Student: The target is a transcriptional regulator annotated as from Rhodococcus jostii RHA1.

Target sequence: MDDSTGRRRRGPQNRQRERVLDLVRASDGPVDAVELAEQLRLHVTTARFHLERLCEQGLVYRTRVASTGVGRPRTGYVAAQEYFDYQSLAELLALELGDTVEKRRRRAERVGRRWAQRVAVGSDTDTDAAAGTLDRGAQRTAELFRRMGFGPELTPPATPGTRRLLLHACPVRELAAAHPEVGCALHRGLLEGLLDPALRAELQPFAEPELCIAQVIADD

Starting minibinder: MTREQLRKAAKSFAEEFGEDLREEAFEALFAIAAMIASGEIDLKGGKISVEELRELIKEYIRKNR

Predicted complex (target, then binder):
């Protein structure tokens, strides 16, 4: 019955292990156990113990540290990179687009128009003498939205001068729901940037809980 | 991951790009989202580091200038 296992002393060792992790994270490159022990005023054995525990937890990785002299290579330690869900990271980055709702909206619309210009570089070879501009515009928009992950569906028109796209998916749905001044504005800018000047678009975000509607409208 | 850590990473990342490149970086965010949705980019486990995202955005900007 040896109490040297240390299970009842997690509090002090937990704080030491967090200090070890913090130092490894703060380092620009690999740190070895001797250097770490000196900085934290720990025995090298204690520093290695914590480093080994952090490696087991996937928070630190071992690597080789090149010797600057004739000494043997030493084990170095680097912090694991922190990983985030893409949607969560993208949402927070999009808020840096401006410090007001209106500024973010204007910039998001401009970004959408810019993105449309880049997408249009791979222009289709459709002839301009073909059938109506409205049908070609709606079909082109549907194809581009399909590639972008919006799950578009062209539906029968409600009126002769319109075509309607049901958007069943959205690659940035959480962003658009939380910050429509960014997500919806981006889509509006993209639609406007893809369309012939004789056409315009209207977007109805969240017409139903899982559905957005885009309309392509001929300007008489 | 904590919301404060994520917020700090986002702010630091936005500051790295000057005003002239900020809109291009945000364009890249959405283009990368579309590439992930199409399978053109495969994020293992659906996750990405800030450094990996930074490199994807820089590559997007470089290819489209």
């Amino acid at each position: 019955m040896d109490d040297s296992t240390g299970r009842r002393r997690r509090g002090p060792q937990n704080r030491q292990r967090e200090r070890v992790l913090d130092l490894v994270r703060a380092s620009d490159g690999p740190v070895d156990a001797v250097e770490l022990a000196e900085q934290l005023r720990l025995h090298v054995t204690t520093a290695r113990f914590h480093l080994e525990r952090l490696c087991e937890q996937g928070l630190v990785y071992r690597t080789r540290v090149a010797s600057t002299g004739v000494g043997r290579p030493r084990t170095g330690y680097v912090a694991a990179q922190e990983y985030f869900d893409y949607q969560s990271l993208a949402e927070l980055l999009a808020l840096e687009l401006g410090d007001t709702v209106e500024k973010r909206r204007r910039r998001a619309e401009r970004v959408g128009r810019r993105w449309a210009q880049r997408v249009a570089v791979g222009s289709d070879t459709d002839t301009d003498a073909a059938a109506g501009t409205l049908d070609r515009g709606a079909q082109r928009t549907a194809e581009l939205f399909r590639r972008m992950g919006f799950g578009p569906e062209l539906t029968p028109p409600a009126t002769p001068g319109t075509r309607r796209l049901l958007l069943h998916a959205c690659p940035v749905r959480e962003l658009a729901a939380a910050h429509p001044e960014v997500g919806c504005a981006l889509h509006r800018g993209l639609l406007e940037g893809l369309l012939d000047p004789a056409l315009r678009a209207e977007l109805q975000p969240f017409a139903e809980p899982e559905l957005c509607i885009a309309q392509v409208i001929a300007d008489d | 991951m904590t919301r404060e850590q994520l917020r700090k990473a986002a702010k630091s990342f936005a500051e790295e790009f000057g005003e002239d490149l900020r809109e291009e970086a945000f364009e890249a965010l959405f283009a990368i989202a579309a590439m992930i949705a199409s399978g053109e980019i495969d994020l293992k486990g659906g996750k990405i580091s800030v450094e990996e995202l930074r490199e994807l955005i820089k590559e997007y900007i470089r290819k489209n200038r």

Tutor: Every structure here, and every gain, loss or tie, is a computational estimate rather than a measurement.

Student: Would changing the binder's glutamate 23 to aspartate, phenylalanine 26 to glutamate and glutamate 51 to aspartate make binding worse or better?

Tutor: Far worse, as predicted against the starting design, our reference. Binder Phe26 lay against target Leu93, Ala94, Glu96 and Leu97, while Glu23 paired with target Arg110. The mutant cannot be placed reliably, perhaps because a charge replaces a ring on a largely hydrophobic patch.

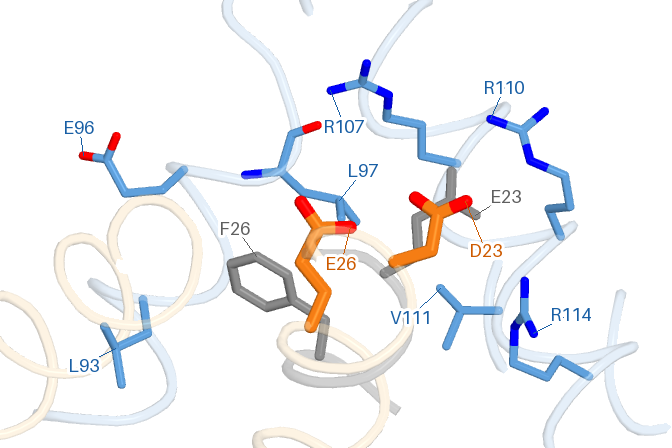
Phenylalanine 26 to glutamate and glutamate 23 to aspartate on the reference pose (old side chains gray, new orange), with target Leu97 and Arg110 in blue. Throughout, dashed lines are the polar contacts of just the one model drawn; the description keeps to bonds found in a majority of the models.

Student: How is the favourability of binding affected by just glutamate 23 to aspartate and phenylalanine 26 to glutamate?

Tutor: It is predicted to fall steeply, again without a dependable pose. The loss therefore doesn't require changing binder Glu51, which only grazed target Gln81.

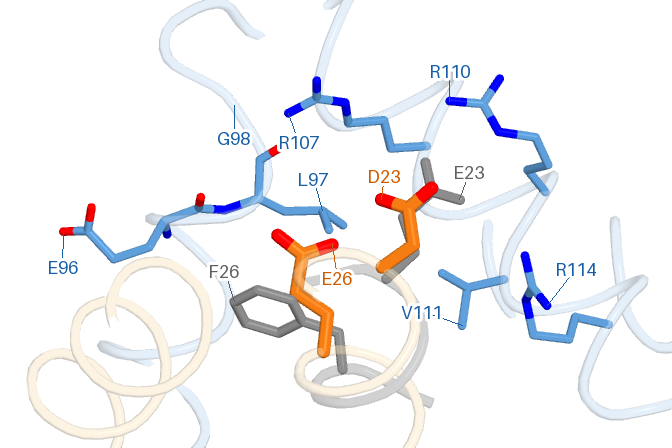
Phenylalanine 26 to glutamate and glutamate 23 to aspartate on the reference pose, near target Glu96, Leu97 and Arg110.

Student: Does it bind better with phenylalanine 13 to arginine and isoleucine 32 to arginine?

Tutor: No, the prediction is much worse. The original residues touched target Leu93 and Tyr86, respectively. No trustworthy arrangement emerges, and charges may suit those nonpolar contacts poorly.

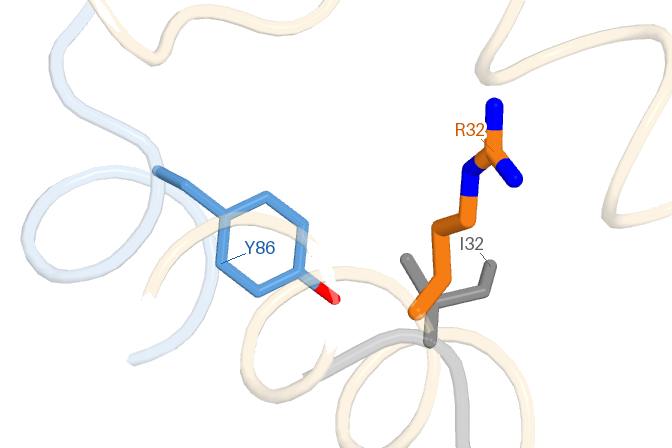
Isoleucine 32 to arginine on the reference pose, beside target Tyr86.

Student: Should the combination of arginine 3 to valine, glutamate 27 to phenylalanine, isoleucine 36 to serine and glycine 46 to lysine be avoided?

Tutor: Yes, modelled binding drops sharply. Binder Glu27 formed salt bridges with target Arg114 and Arg118, which phenylalanine cannot do, and Ile36 rested on target Tyr86. With the mutant's placement uncertain, no single substitution can be blamed.

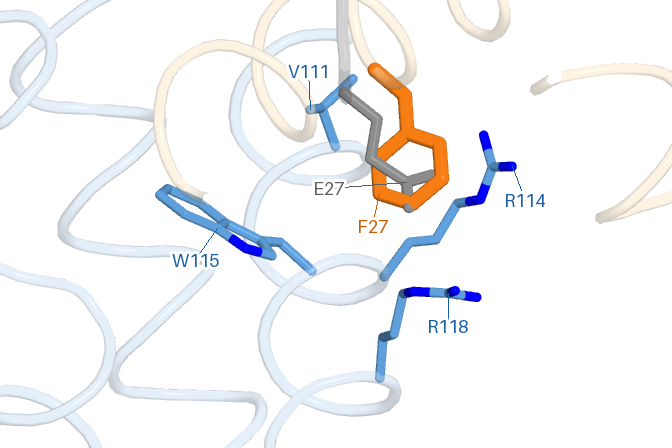
Glutamate 27 to phenylalanine, with target Arg114, Trp115 and Arg118.

Student: Are arginine 3 to lysine and glutamate 27 to leucine expected to increase affinity?

Tutor: No, little change is expected. Binder Leu27 gives up the salt bridges but still touches target Val111, Arg114, Trp115 and Arg118, and binder Glu24 now pairs with that last arginine. A charge at 27 seems dispensable. The reference stays.

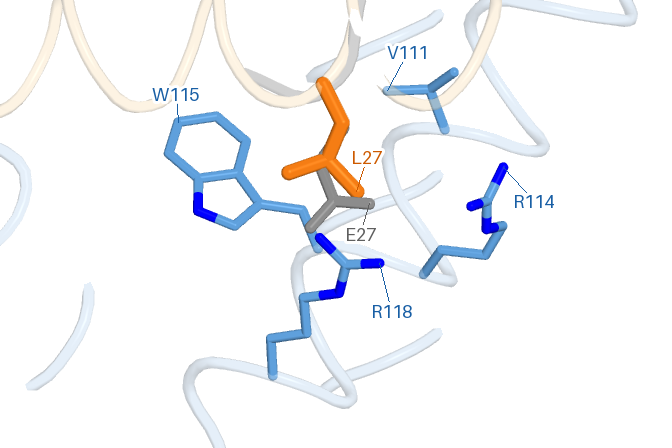
Glutamate 27 to leucine, with target Val111, Arg114, Trp115 and Arg118.

Student: True or false: a mutant with glutamine 5 to glutamate, glycine 18 to proline, glutamate 27 to isoleucine and alanine 33 to methionine would outperform the reference.

Tutor: True, it is predicted to, and it becomes the reference. On the binder's second helix, Ile27 meets target Arg114 and Trp115. Where Ala33 touched target Pro171, the longer Met33 reaches target Tyr86, Ala90 and Val172. Added hydrophobic packing is a plausible reason, though positions 5 and 18 could contribute without lasting target contacts.

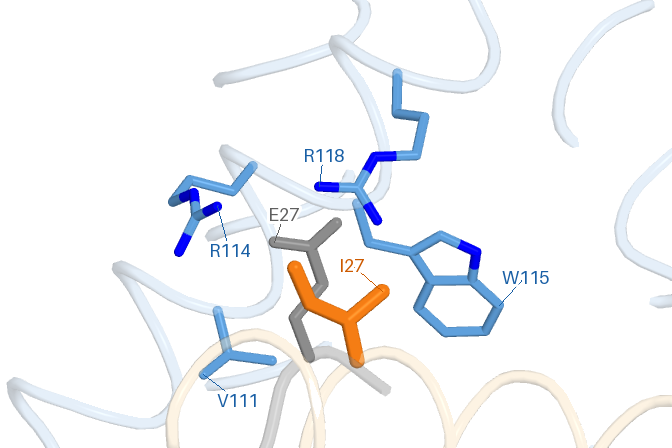
Glutamate 27 to isoleucine, with target Arg114 and Trp115.

Student: Would alanine 14 to valine and glutamate 23 to aspartate make binding worse or better?

Tutor: Better, by prediction, and both are carried forward. Binder Asp23 keeps salt bridges to target Arg110 and Arg114 and adds Arg107, which binder Glu19 also engages. Val14 touches target Glu96, as alanine did. The shorter acid may fit this arginine cluster well, which points suspicion for the first two losses toward position 26.

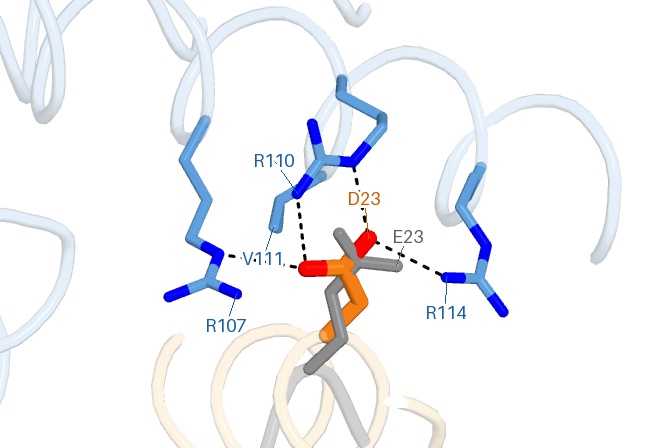
Glutamate 23 to aspartate, with target Arg107, Arg110 and Arg114.

Student: How does the favourability of binding respond to methionine 1 to proline, arginine 3 to leucine, glutamate 24 to histidine and phenylalanine 30 to glutamate?

Tutor: It is computed to go down greatly, with no convincing pose. Binder Phe30 sat among target Val111, Trp115, Val182 and Leu186, where burying a carboxylate is probably costly. Replacing Glu24 also removes a partner for target Arg114 and Arg118.

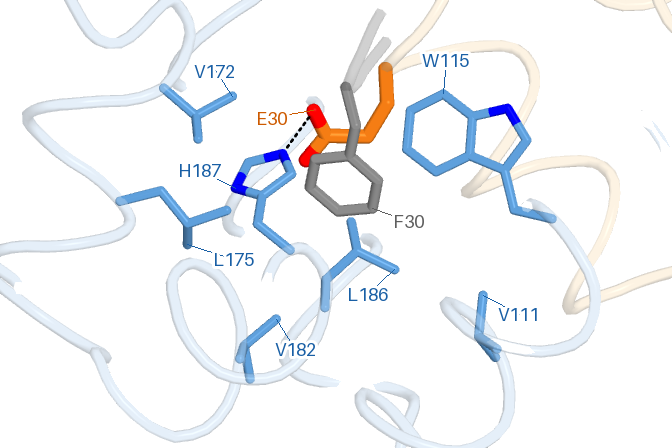
Phenylalanine 30 to glutamate, with target Val111, Trp115, Val182 and Leu186.

Student: Does it bind better with aspartate 23 to glutamine, phenylalanine 26 to tryptophan, glycine 46 to isoleucine and serine 49 to tyrosine?

Tutor: No, predicted binding is far worse. The mutant neutralizes an acid facing the target's arginines and enlarges the ring beside target Leu97. It also alters a loop where binder Gly46 made a backbone hydrogen bond with target Tyr86, and Ser49 bonded to target Gln81. Any of these could matter, as the new geometry is unresolved.

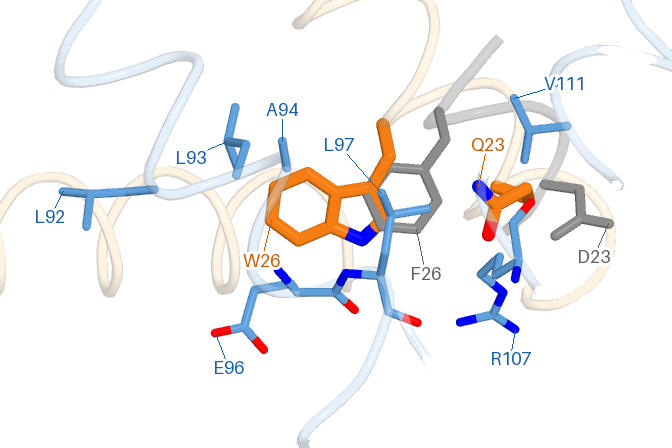
Phenylalanine 26 to tryptophan and aspartate 23 to glutamine on the reference pose, near target Leu97 and Arg107.

Student: Should I avoid combining alanine 10 to valine, phenylalanine 13 to asparagine and alanine 34 to tryptophan?

Tutor: Yes, expected binding drops heavily. Binder Ala34 touched only target Pro171, whereas tryptophan also reaches target Trp115, Met148, Phe150 and others. But the binder shifts, positions 10 and 13 leave target Leu93, and the loop lets go of target Tyr86. Extra contacts at one spot apparently don't repay losses elsewhere.

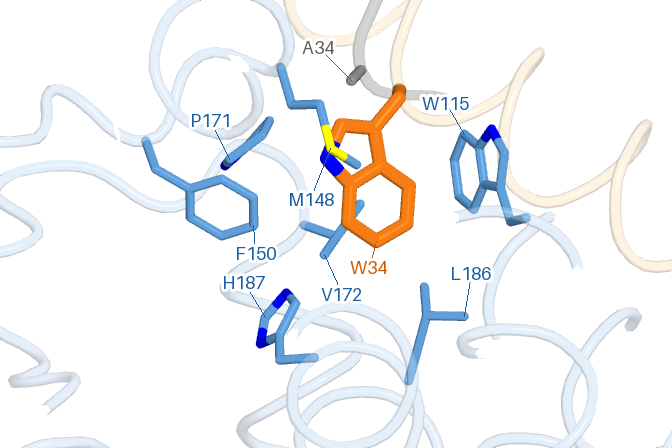
Alanine 34 to tryptophan, with target Trp115, Met148, Phe150 and Pro171.

Student: Are phenylalanine 13 to isoleucine, aspartate 20 to glutamate and leucine 43 to valine expected to increase affinity?

Tutor: Yes, an increase is expected, making this the reference. Binder Ile13 still meets target Leu93, so a ring seems unnecessary there. Position 20 has no stable contact either way, Val43 draws back from target Tyr86, and Phe30 gains target Leu175. These small differences don't clearly explain the gain.

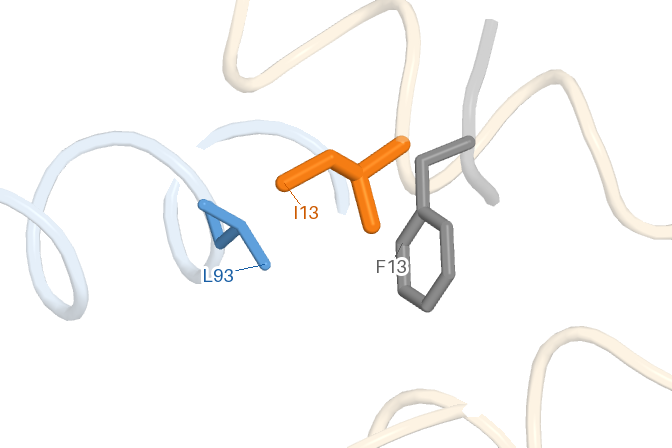
Phenylalanine 13 to isoleucine, beside target Leu93.

Student: True or false: arginine 22 to glutamate with phenylalanine 26 to glutamate would outperform the reference.

Tutor: False, it is predicted to underperform badly and has no settled placement. Binder Arg22 merely brushed target Arg107, whereas Phe26 nestled against target Glu96, Leu97, Arg107 and Val111, so losing the ring is the likelier cause.

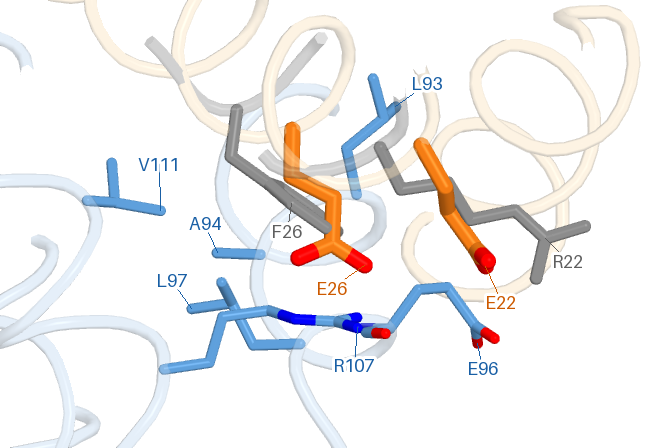
Phenylalanine 26 to glutamate and arginine 22 to glutamate on the reference pose, near target Leu97 and Arg107.

Student: Would isoleucine 27 to serine, leucine 29 to tyrosine, methionine 33 to threonine and isoleucine 57 to tyrosine make binding worse or better?

Tutor: Much worse, as modelled. Binder Tyr29 gains a hydrogen bond to the backbone of target Ala90, and Thr33 one to target Tyr86. However, position 27 loses target Arg114 and Trp115, and position 33 loses target Ala90 and Leu175. Polar groups must shed water to form such bonds, so they may not compensate for the lost packing.

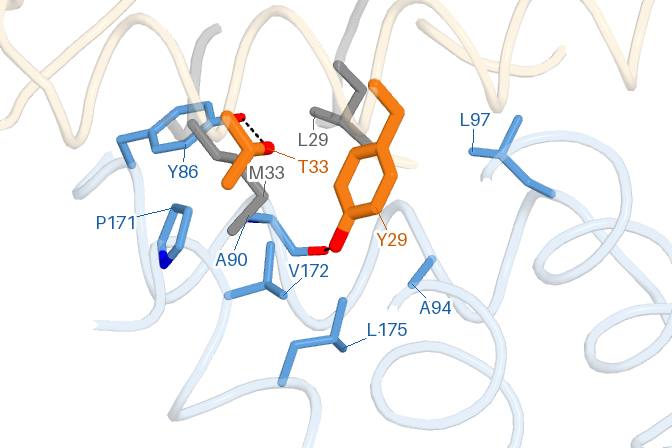
Leucine 29 to tyrosine and methionine 33 to threonine, with target Tyr86, Ala90 and Leu175.

Student: How is the favourability of binding affected by aspartate 23 to glutamate, phenylalanine 26 to tyrosine, isoleucine 27 to glutamate and methionine 33 to leucine?

Tutor: It goes far down in the prediction. The binder moves: Glu27 takes over the target's arginine cluster, leaving Glu23 only Arg107. Tyr26 loses target Leu97 and Val111, and Leu33 loses target Val172 and Leu175. The second helix seems less well seated despite the new salt bridges.

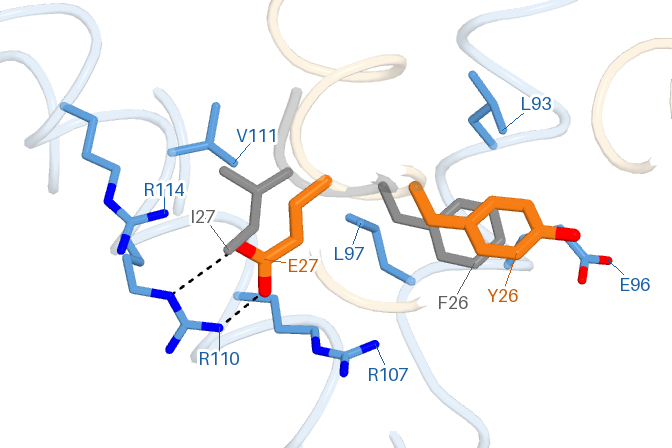
Phenylalanine 26 to tyrosine and isoleucine 27 to glutamate, with the old binder overlaid on the new pose, near target Leu93, Arg107 and Arg114.

Student: Does it bind better with phenylalanine 26 to glutamate, glutamate 51 to aspartate and leucine 53 to methionine?

Tutor: No, computed binding is far worse, and no reliable complex appears. Binder Leu53, on the third helix, touched target Leu89 and Leu93. Changing it may contribute, but removing Phe26 from target Leu97 and Val111 is the recurring suspect.

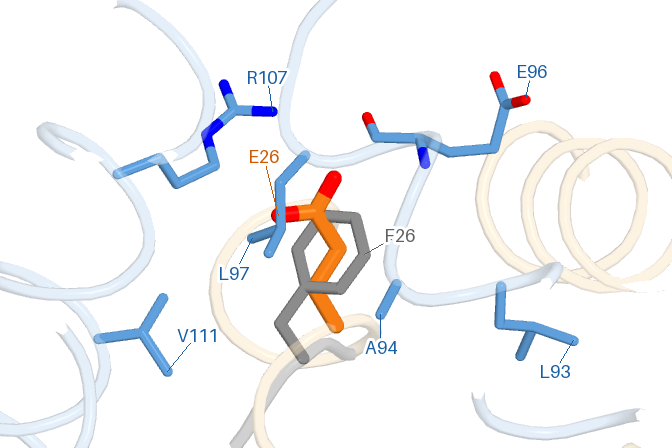
Phenylalanine 26 to glutamate on the reference pose, near target Leu97 and Val111.

Student: Should methionine 1 to glycine with isoleucine 36 to valine be avoided?

Tutor: Not necessarily; it is predicted to be about neutral, and the reference stays. Binder Gly1 loses a backbone hydrogen bond to target Glu82 and contact with target Phe84, while Val36 retains target Tyr86. Binder Ala9 now meets target Phe84, perhaps compensating.

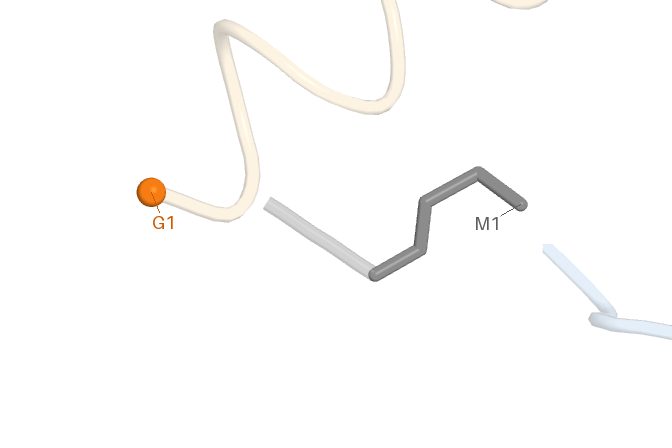
Methionine 1 to glycine, with the old binder overlaid on the new pose and no target residue near enough to draw.

Student: Are alanine 9 to lysine and phenylalanine 26 to glutamate expected to increase affinity?

Tutor: No, a large decrease is expected, with the pose in doubt. Binder Ala9 had no persistent target contact, whereas Phe26 lay against target Leu97 and Val111. An acid there may also be repelled by target Glu96. Glu26 never appears alone, but every mutant carrying it fares far worse.

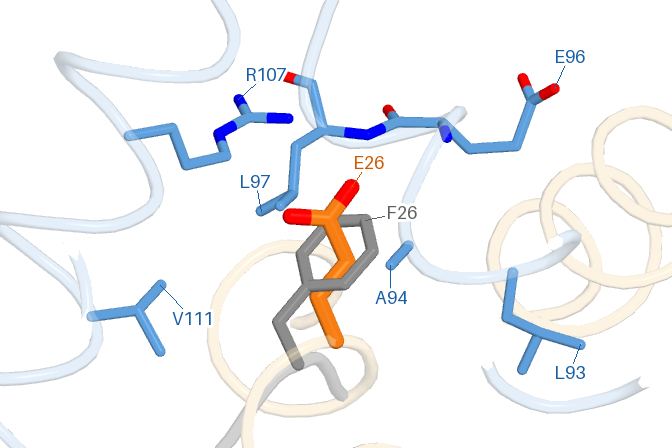
Phenylalanine 26 to glutamate on the reference pose, near target Glu96, Leu97 and Val111.

Student: Which design is best overall?

Tutor: The current reference, predicted to bind far better than the start, with a confidently modelled interface. It carries Glu5, Ile13, Val14, Pro18, Glu20, Asp23, Ile27, Met33 and Val43.

Its sequence: MTREELRKAAKSIVEEFPEELRDEAFIALFAIMAMIASGEIDVKGGKISVEELRELIKEYIRKNR

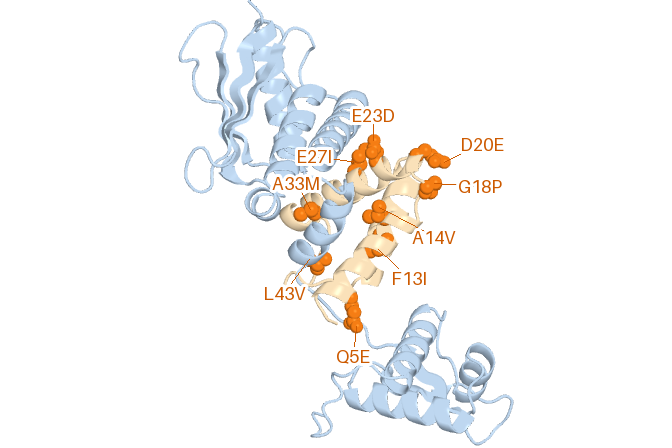
The final complex, target pale blue and binder pale orange, with side chains that differ from the start as orange spheres.

Student: What does this target want from a binder?

Tutor: The predictions favour a hydrophobic face on the second helix: Phe26 against target Leu97 and Val111, Phe30 against target Trp115 and Leu186, and aliphatic residues at 27 and 29, with Met33 reaching target Val172 and Leu175. Beside that face, they favour acids at 19, 23 and 24 for the target's arginines.

Nonpolar binder residues at 6, 10, 13 and 53 cover target Leu89, Leu92 and Leu93, while the backbones of binder Gly46 and Ile48 bond to target Tyr86 and Phe84. Because substitutions come in groups, individual preferences remain inferences. Still, the predictions favour avoiding acids at 26 and 30, larger rings at 26, polar residues at 13, and new bulk or hydrogen bonds that cost existing packing.